Interviewer: The target is peroxiredoxin sll1621 from Synechocystis sp.: MTPERVPSVVFKTRVRDESVPGPNPYRWEDKTTEQIFGGKKVVLFSLPGAFTPTCSSNHLPRYEQLFEEFQALGVDDIICLSVNDAFVMFQWGKQIGADKVKLLPDGNGEFTRKMGMLVEKSNLGFGMRSWRYSMFVNDGKIEKMFIEPEFGDNCPVDPFECSDADTMLAYLKGAEAPGVSEPVKAFVG

The starting binder is: SEYVRELYAIAQSALQQIYQALGYYYQRRREAGGSPDAARVDAAIDALHEMQQEVRRLRRFLRKLL

Co-folded model of the target and the binder:
């Protein structure tokens, strides 16, 4: 069952702060669901982990590449969420060159758990991680979700069929997404 | 049927090759930065994603027949 609205949580993030002395001018900052989603049209995609192959070679780079096309359709922010701490997410963003997509650490997995997307990935030695999905959120209301098939703990594969940027972009343009011409209910499975 | 399984395997192989090509072209895109070649690399990436979407559609159809 998918929620109608994004869950209220507090994200533990790090932000640049020039008042912090030394070569790493960053400090901890709590960001709430309301601060991230309130009054905004947001595309969010979530994935099993920073630095992993599919995430690094395909999922994140394509959203980054298409950012301006999403902006032209009225999207205010594109957010990549993962159950990783802020230090991991920061270094990953540097490696990928992700300047436009905002990387959101869900290090405690609370947002992911309340979304119903937290899964065990102990078969890979990852612990608890996010299932792969994307969603369009308007002022906190979830208007569309694309959830990868075969949802479950310790899934032996990593499906990547519908949560990609091209599918989301087609949806926002009013076209049916490739391979998602069926009723939306089928995605909640 | 055996040739539905063979076609499914072909679709999987094609997706793996597209995936590898995308990894290569995203690296080239990072190296190109703001150079004149960035647009050409972006066009290649777009084409690969279009192919990926069509092959995914085929694979999804074939999966239903298995």
């Amino acid at each position: 069952m998918t929620p109608e609205r994004v869950p209220s949580v507090v994200f533990k993030t790090r932000v640049r702060d020039e008042s912090v002395p030394g070569p790493n001018p960053y400090r901890w900052e709590d960001k709430t669901t309301e601060q991230i989603f309130g009054g905004k049209k947001v595309v969010l995609f979530s994935l099993p982990g920073a630095f992993t192959p599919t995430c690094s070679s395909n999922h994140l780079p394509r959203y980054e590449q298409l950012f301006e096309e999403f902006q032209a359709l009225g999207v205010d922010d594109i957010i990549c969420l993962s159950v990783n701490d802020a230090f991991v997410m920061f270094q990953w963003g540097k490696q990928i060159g992700a300047d436009k997509v905002k990387l959101l650490p869900d290090g405690n997995g609370e947002f992911t758990r309340k979304m119903g997307m937290l899964v065990e990935k102990s078969n890979l030695g990852f612990g608890m991680r996010s299932w792969r999905y994307s969603m369009f959120v308007n002022d906190g209301k979830i208007e569309k979700m694309f959830i990868e098939p075969e949802f479950g703990d310790n899934c032996p594969v990593d499906p990547f069929e519908c949560s990609d940027a091209d599918t989301m972009l087609a949806y926002l343009k009013g076209a049916e997404a490739p391979g998602v011409s069926e009723p939306v209910k089928a995605f909640v499975g | 049927s055996e040739y539905v399984r063979e076609l499914y395997a072909i679709a999987q192989s094609a997706l793996q090759q597209i995936y590898q090509a995308l990894g290569y072209y995203y690296q080239r895109r990072r190296e190109a930065g703001g150079s004149p070649d960035a647009a050409r690399v972006d066009a290649a990436i777009d084409a690969l994603h279009e192919m990926q979407q069509e092959v995914r559609r085929l694979r999804r159809f074939l999966r239903k027949l298995l």

Designer: All structures and effects on binding here are a model's predictions, presumably reasonable guesses but not measurements.

Interviewer: What does Y26V do in the binder's first helix?

Designer: The starting design has no reliable placement on the target, so Y26 has no contacts to describe. The predicted effect is positive, and this variant becomes the current lead. V26 rests against the target's S57 and P61. In this sequence, a smaller side chain may help the helix settle.

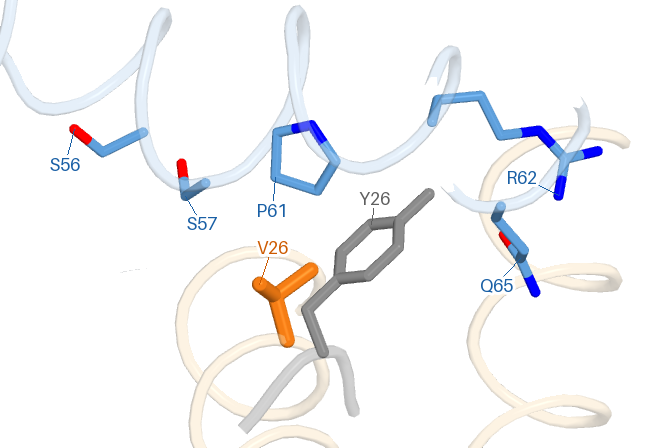
Y26V is shown near target S56, S57, P61, R62 and Q65, with the old side chain gray, the new one orange and target residues blue. In every panel, a dashed line is a polar contact in that particular model; the description keeps to bonds found in a majority of the models.

Interviewer: What about Y19W/R30I, in the same helix?

Designer: Y19 hydrogen-bonds to the backbone of target F160, while R30 bonds to the backbone of target S56 and leans on I96. The modelled interface is about as good as before, so neither substitution is kept. W19 only grazes target N58 and F160, and I30 still meets I96. New contacts from binder R56 and R60 may offset the lost bonds.

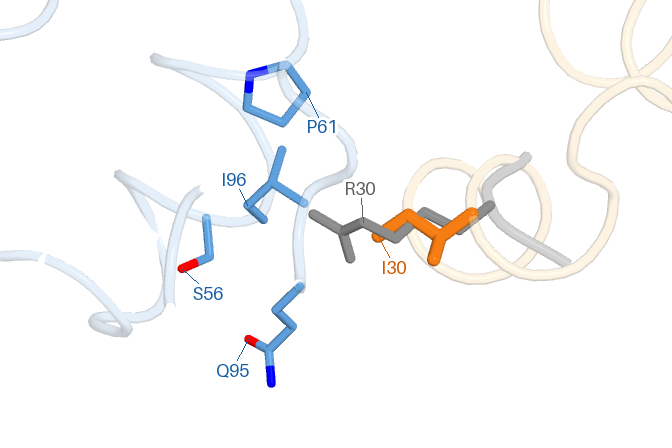
R30I is shown with target S56, P61, Q95 and I96.

Interviewer: And L22T/G23Q?

Designer: Both first-helix residues brush target S57, and L22 also brushes N58. The predicted effect is negative, and the binder no longer has a dependable position. No contacts are available to explain this, and neither substitution can be singled out.

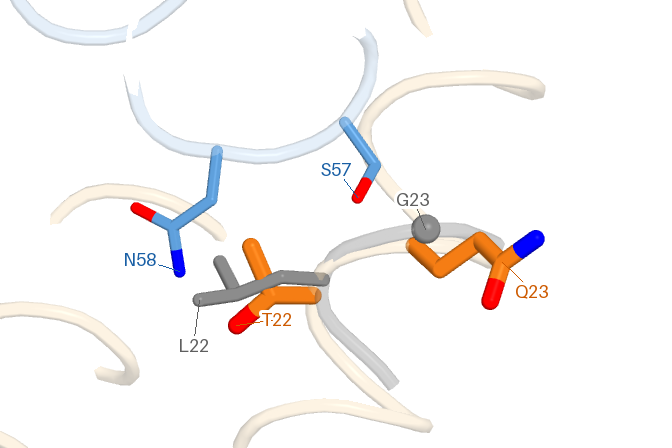
L22T/G23Q is shown with target S57 and N58.

Interviewer: What happens with Y19E?

Designer: It replaces the tyrosine that bonds to the backbone of target F160. The modelled interface improves greatly, making Y19E/Y26V the current lead. E19 hydrogen-bonds to target T54, S57 and N58 and fits against T54 and N58. Its carboxylate probably suits this cluster of hydroxyl and amide donors. Elsewhere, binder R56 and R60 gain contacts with target F160 and E161 respectively, although binder Q53 loses its bond to target D164.

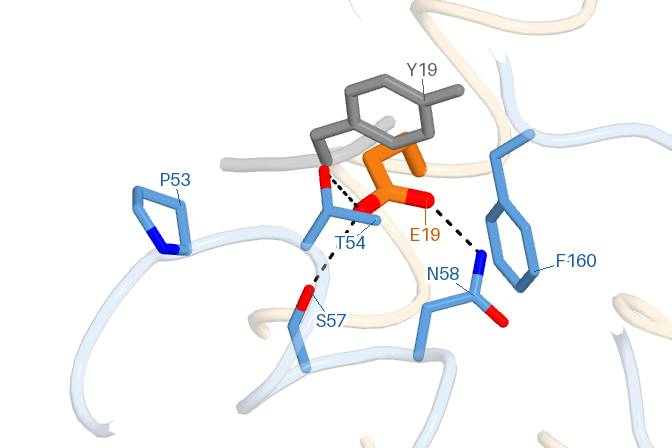
Y19E is shown with target P53, T54, S57, N58 and F160.

Interviewer: How does R56K fare, in the second helix?

Designer: R56 lies against the target's loop at F160 and E161, bonds to the F160 backbone and forms a salt bridge with D164. The substitution is predicted to destabilize the complex. Lysine keeps the backbone bond and the E161 contact, but loses the salt bridge and the packing against F160. Charge alone seems insufficient, perhaps because arginine's broad guanidinium group can span partners that lysine cannot.

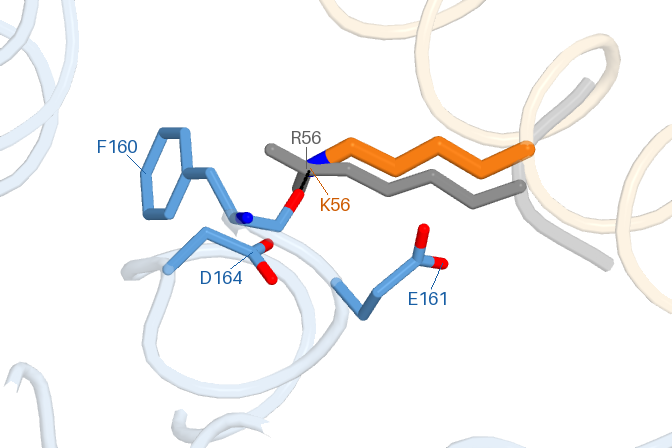
R56K is shown with target F160, E161 and D164.

Interviewer: What does L22T do by itself?

Designer: In the current lead, L22 sits against target N58. With threonine, the modelled interface deteriorates. T22 still touches N58, but binder E19 loses its side-chain bonds to target S57 and N58, gaining a bond to N58 through its own backbone. A short, branched residue that is less comfortable in a helix may disturb this neighboring network. Binder E50 also comes near the like-charged target D166.

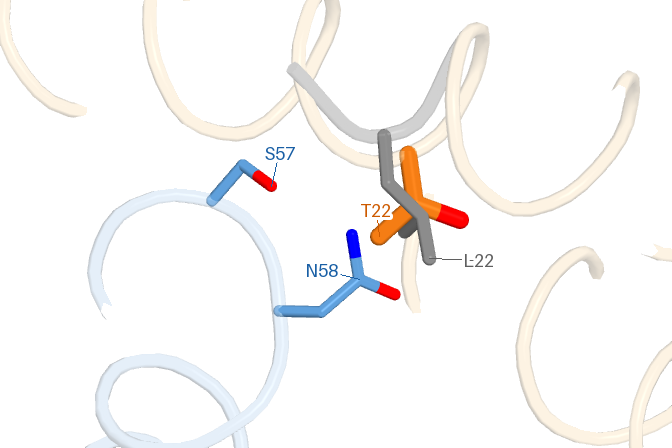
L22T is shown with target S57 and N58.

Interviewer: What about D46L/R59M, in the second helix?

Designer: D46 forms a salt bridge with target R62 and a hydrogen bond with Q65, while R59 pairs with target E161. The predicted effect is strongly negative, leaving no trustworthy binding arrangement. Removing complementary charges at well-separated points along the helix probably unseats it, though each substitution's share is unknown.

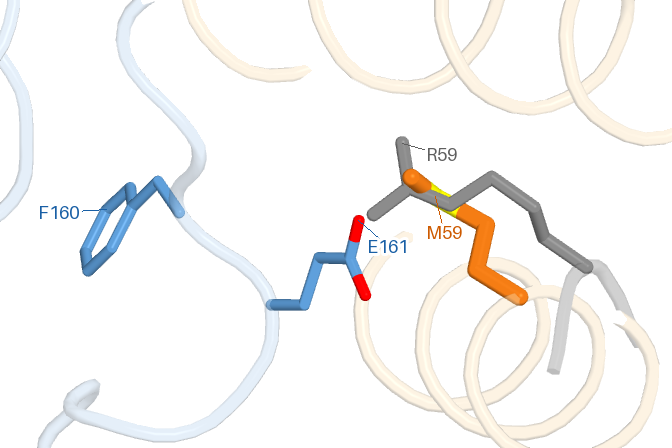
R59M is shown with target F160 and E161.

Interviewer: And F61V, farther along that helix?

Designer: F61 makes no consistent contact with the target. The predicted effect is neutral, and the current lead stands. Valine finds no steady partner either, which suggests this position matters little to the interface. Binder R60 loses its bond to the backbone of target E161 without evident cost.

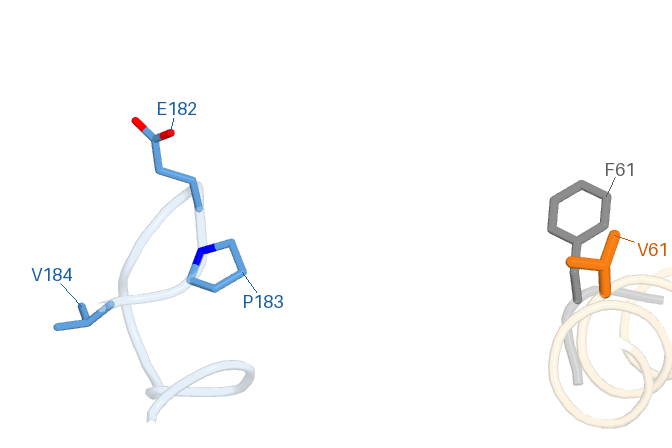
F61V is shown with target E182, P183 and V184.

Interviewer: How does R59K compare?

Designer: R59 has that salt bridge to target E161. The substitution is predicted neither to stabilize nor to destabilize the complex, so arginine stays. Lysine forms the same bridge, suggesting that either positive side chain serves here. Binder R57 gains contacts with target P178 and V180, while binder E19 loses its bond to target S57.

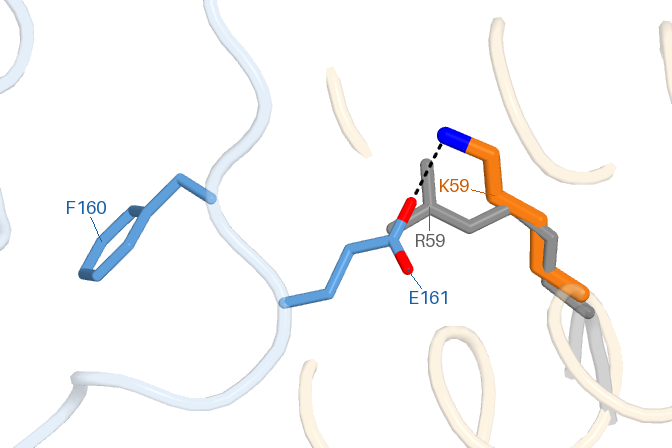
R59K is shown with target F160 and E161.

Interviewer: What comes of R56V/R57W?

Designer: R56 engages target F160, E161 and D164, whereas its neighbor R57 has no regular partner. The modelled interface deteriorates sharply. V56 retains only packing against target E161, W57 lies against target K185 and V188, and binder E19 and L22 lose their hold on target N58. Given R56K, losing the arginine at 56 is a likely cause, but the tryptophan may contribute.

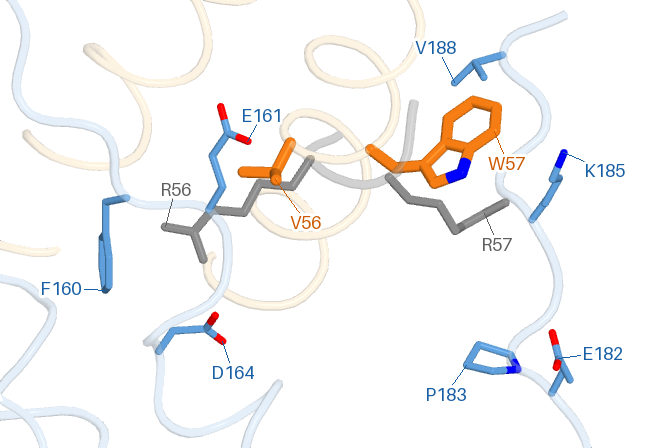
R56V/R57W is shown with target F160, E161, D164, E182, P183, K185 and V188.

Interviewer: And R57Y alone?

Designer: Again, R57 has no lasting target contact. The modelled interface is essentially no better or worse, and the variant is set aside. Tyrosine also stays unengaged. Binder D42 and I45 pick up contacts with target Q65, and binder R60 with target P183, but added contacts need not mean a better design.

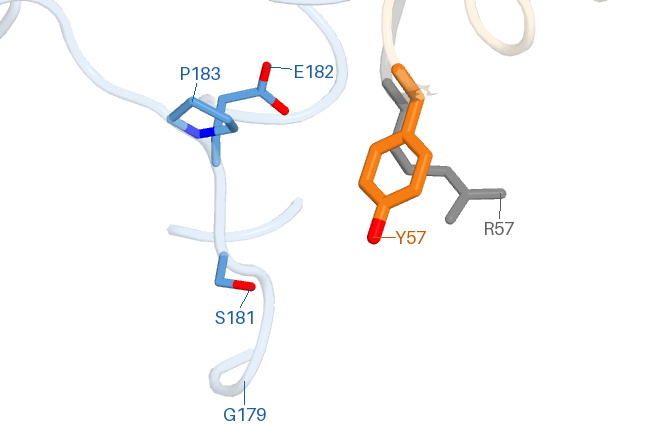
R57Y is shown with target G179, S181, E182 and P183.

Interviewer: What about R30F/L58T, with a substitution in each helix?

Designer: R30 rests on target I96, and binder L58 has no stable contact. Together they have a neutral predicted effect, so neither is carried forward. F30 covers target I96 and G97, while T58 remains without a partner. Gains at target T54 and Q65 may balance losses that include the salt bridge from binder R59 to target E161.

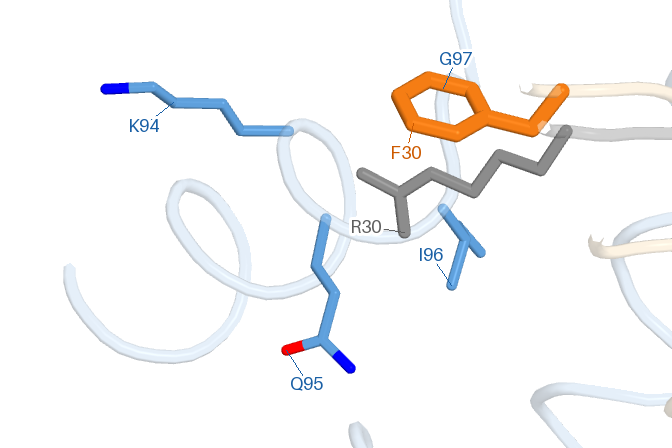
R30F is shown with target K94, Q95, I96 and G97.

Interviewer: What does L22M/Q52Y do?

Designer: Both residues meet target N58, L22 by packing from the first helix and Q52 by a hydrogen bond from the second. The pair is predicted to stabilize the complex and joins the current lead. M22 stays against N58, while Y52 lies against target F160. Binder D42 and I45 gain contacts with target Q65, and binder R56 bonds to the backbone of target E161. Aromatic packing and methionine's flexibility could both help, but their contributions cannot be separated.

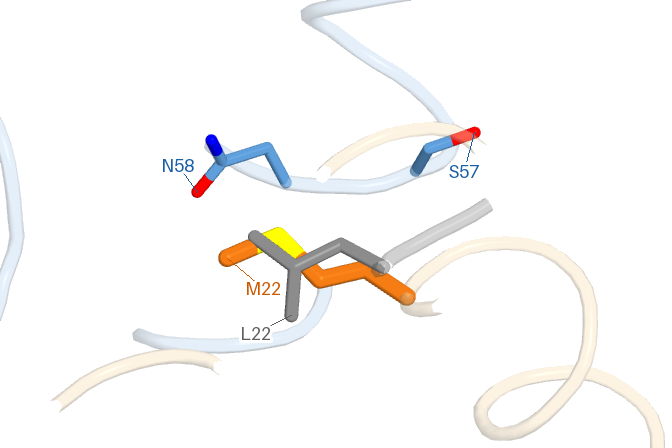
L22M is shown with target S57 and N58.

Interviewer: How about V26Y/R29K, in the first helix?

Designer: V26 touches target P61, and R29 has no persistent partner. The modelled interface holds about level, so the current lead is unchanged. Y26 contacts target P61 and Q65 and hydrogen-bonds to Q65, which K29 just skims. Binder D42 and D46 lose their bonds to Q65, so the variant may simply trade one set of interactions for another.

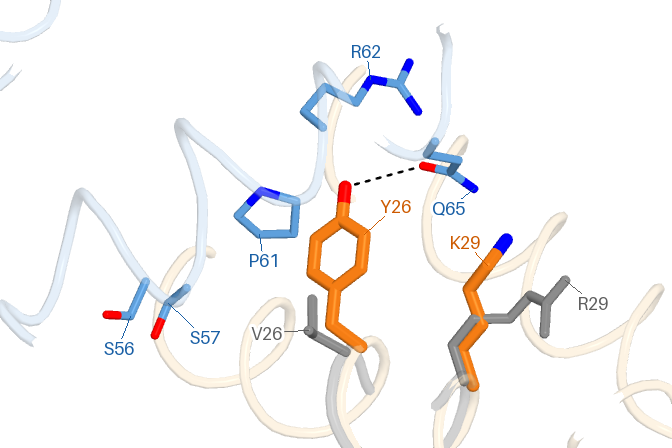
V26Y/R29K is shown with target S56, S57, P61, R62 and Q65.

Interviewer: And V26Y on its own?

Designer: This returns the valine beside target P61 to the original tyrosine. Predicted stability is about the same, and valine stays. Y26 lies against target S57, P61 and Q65 and bonds to Q65, while binder D42 loses its bonds there. Valine's earlier advantage seems to depend on context, perhaps fading once other contacts hold the binder in place.

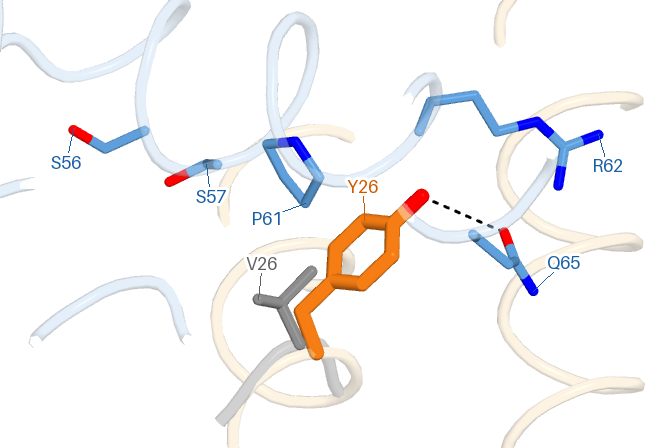
V26Y is shown with target S56, S57, P61, R62 and Q65.

Interviewer: Which design is best overall?

Designer: Y19E/L22M/Y26V/Q52Y, whose interface is confidently modelled and greatly improved over the start. Its sequence is: SEYVRELYAIAQSALQQIEQAMGYYVQRRREAGGSPDAARVDAAIDALHEMYQEVRRLRRFLRKLL

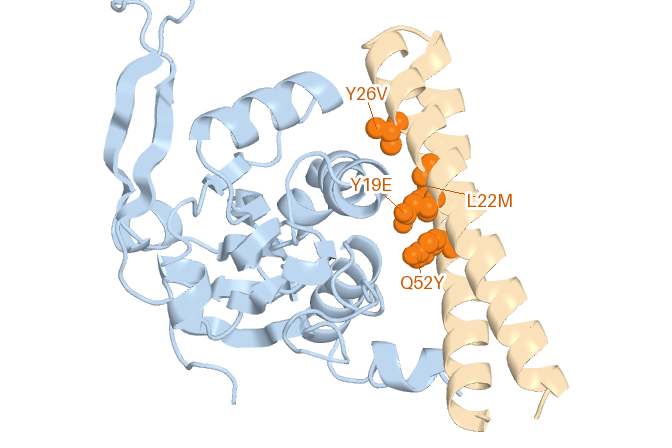
The whole final complex is shown with the target pale blue, the binder pale orange and side chains that differ from the start as orange spheres.

Interviewer: What does this target want from a binder?

Designer: On the first helix, the predictions favor glutamate at 19, accepting hydrogen bonds from target T54 and N58. Beside it, they favor a longer nonpolar residue at 22, leucine or methionine, with the best result coming from methionine together with tyrosine at 52 against target F160. Position 26 covers target P61 and takes valine or tyrosine once the rest is established.

On the second helix, they favor complementary charges: arginine at 56 for target F160, E161 and D164, aspartate at 46 for target R62 and Q65, and arginine or lysine at 59 for target E161, which binder R60 also engages. Binder positions 30, 57 and 61 appear more tolerant.

The predictions argue against threonine at 22, against giving up the arginine at 56 even for lysine, and against making 46 and 59 nonpolar together.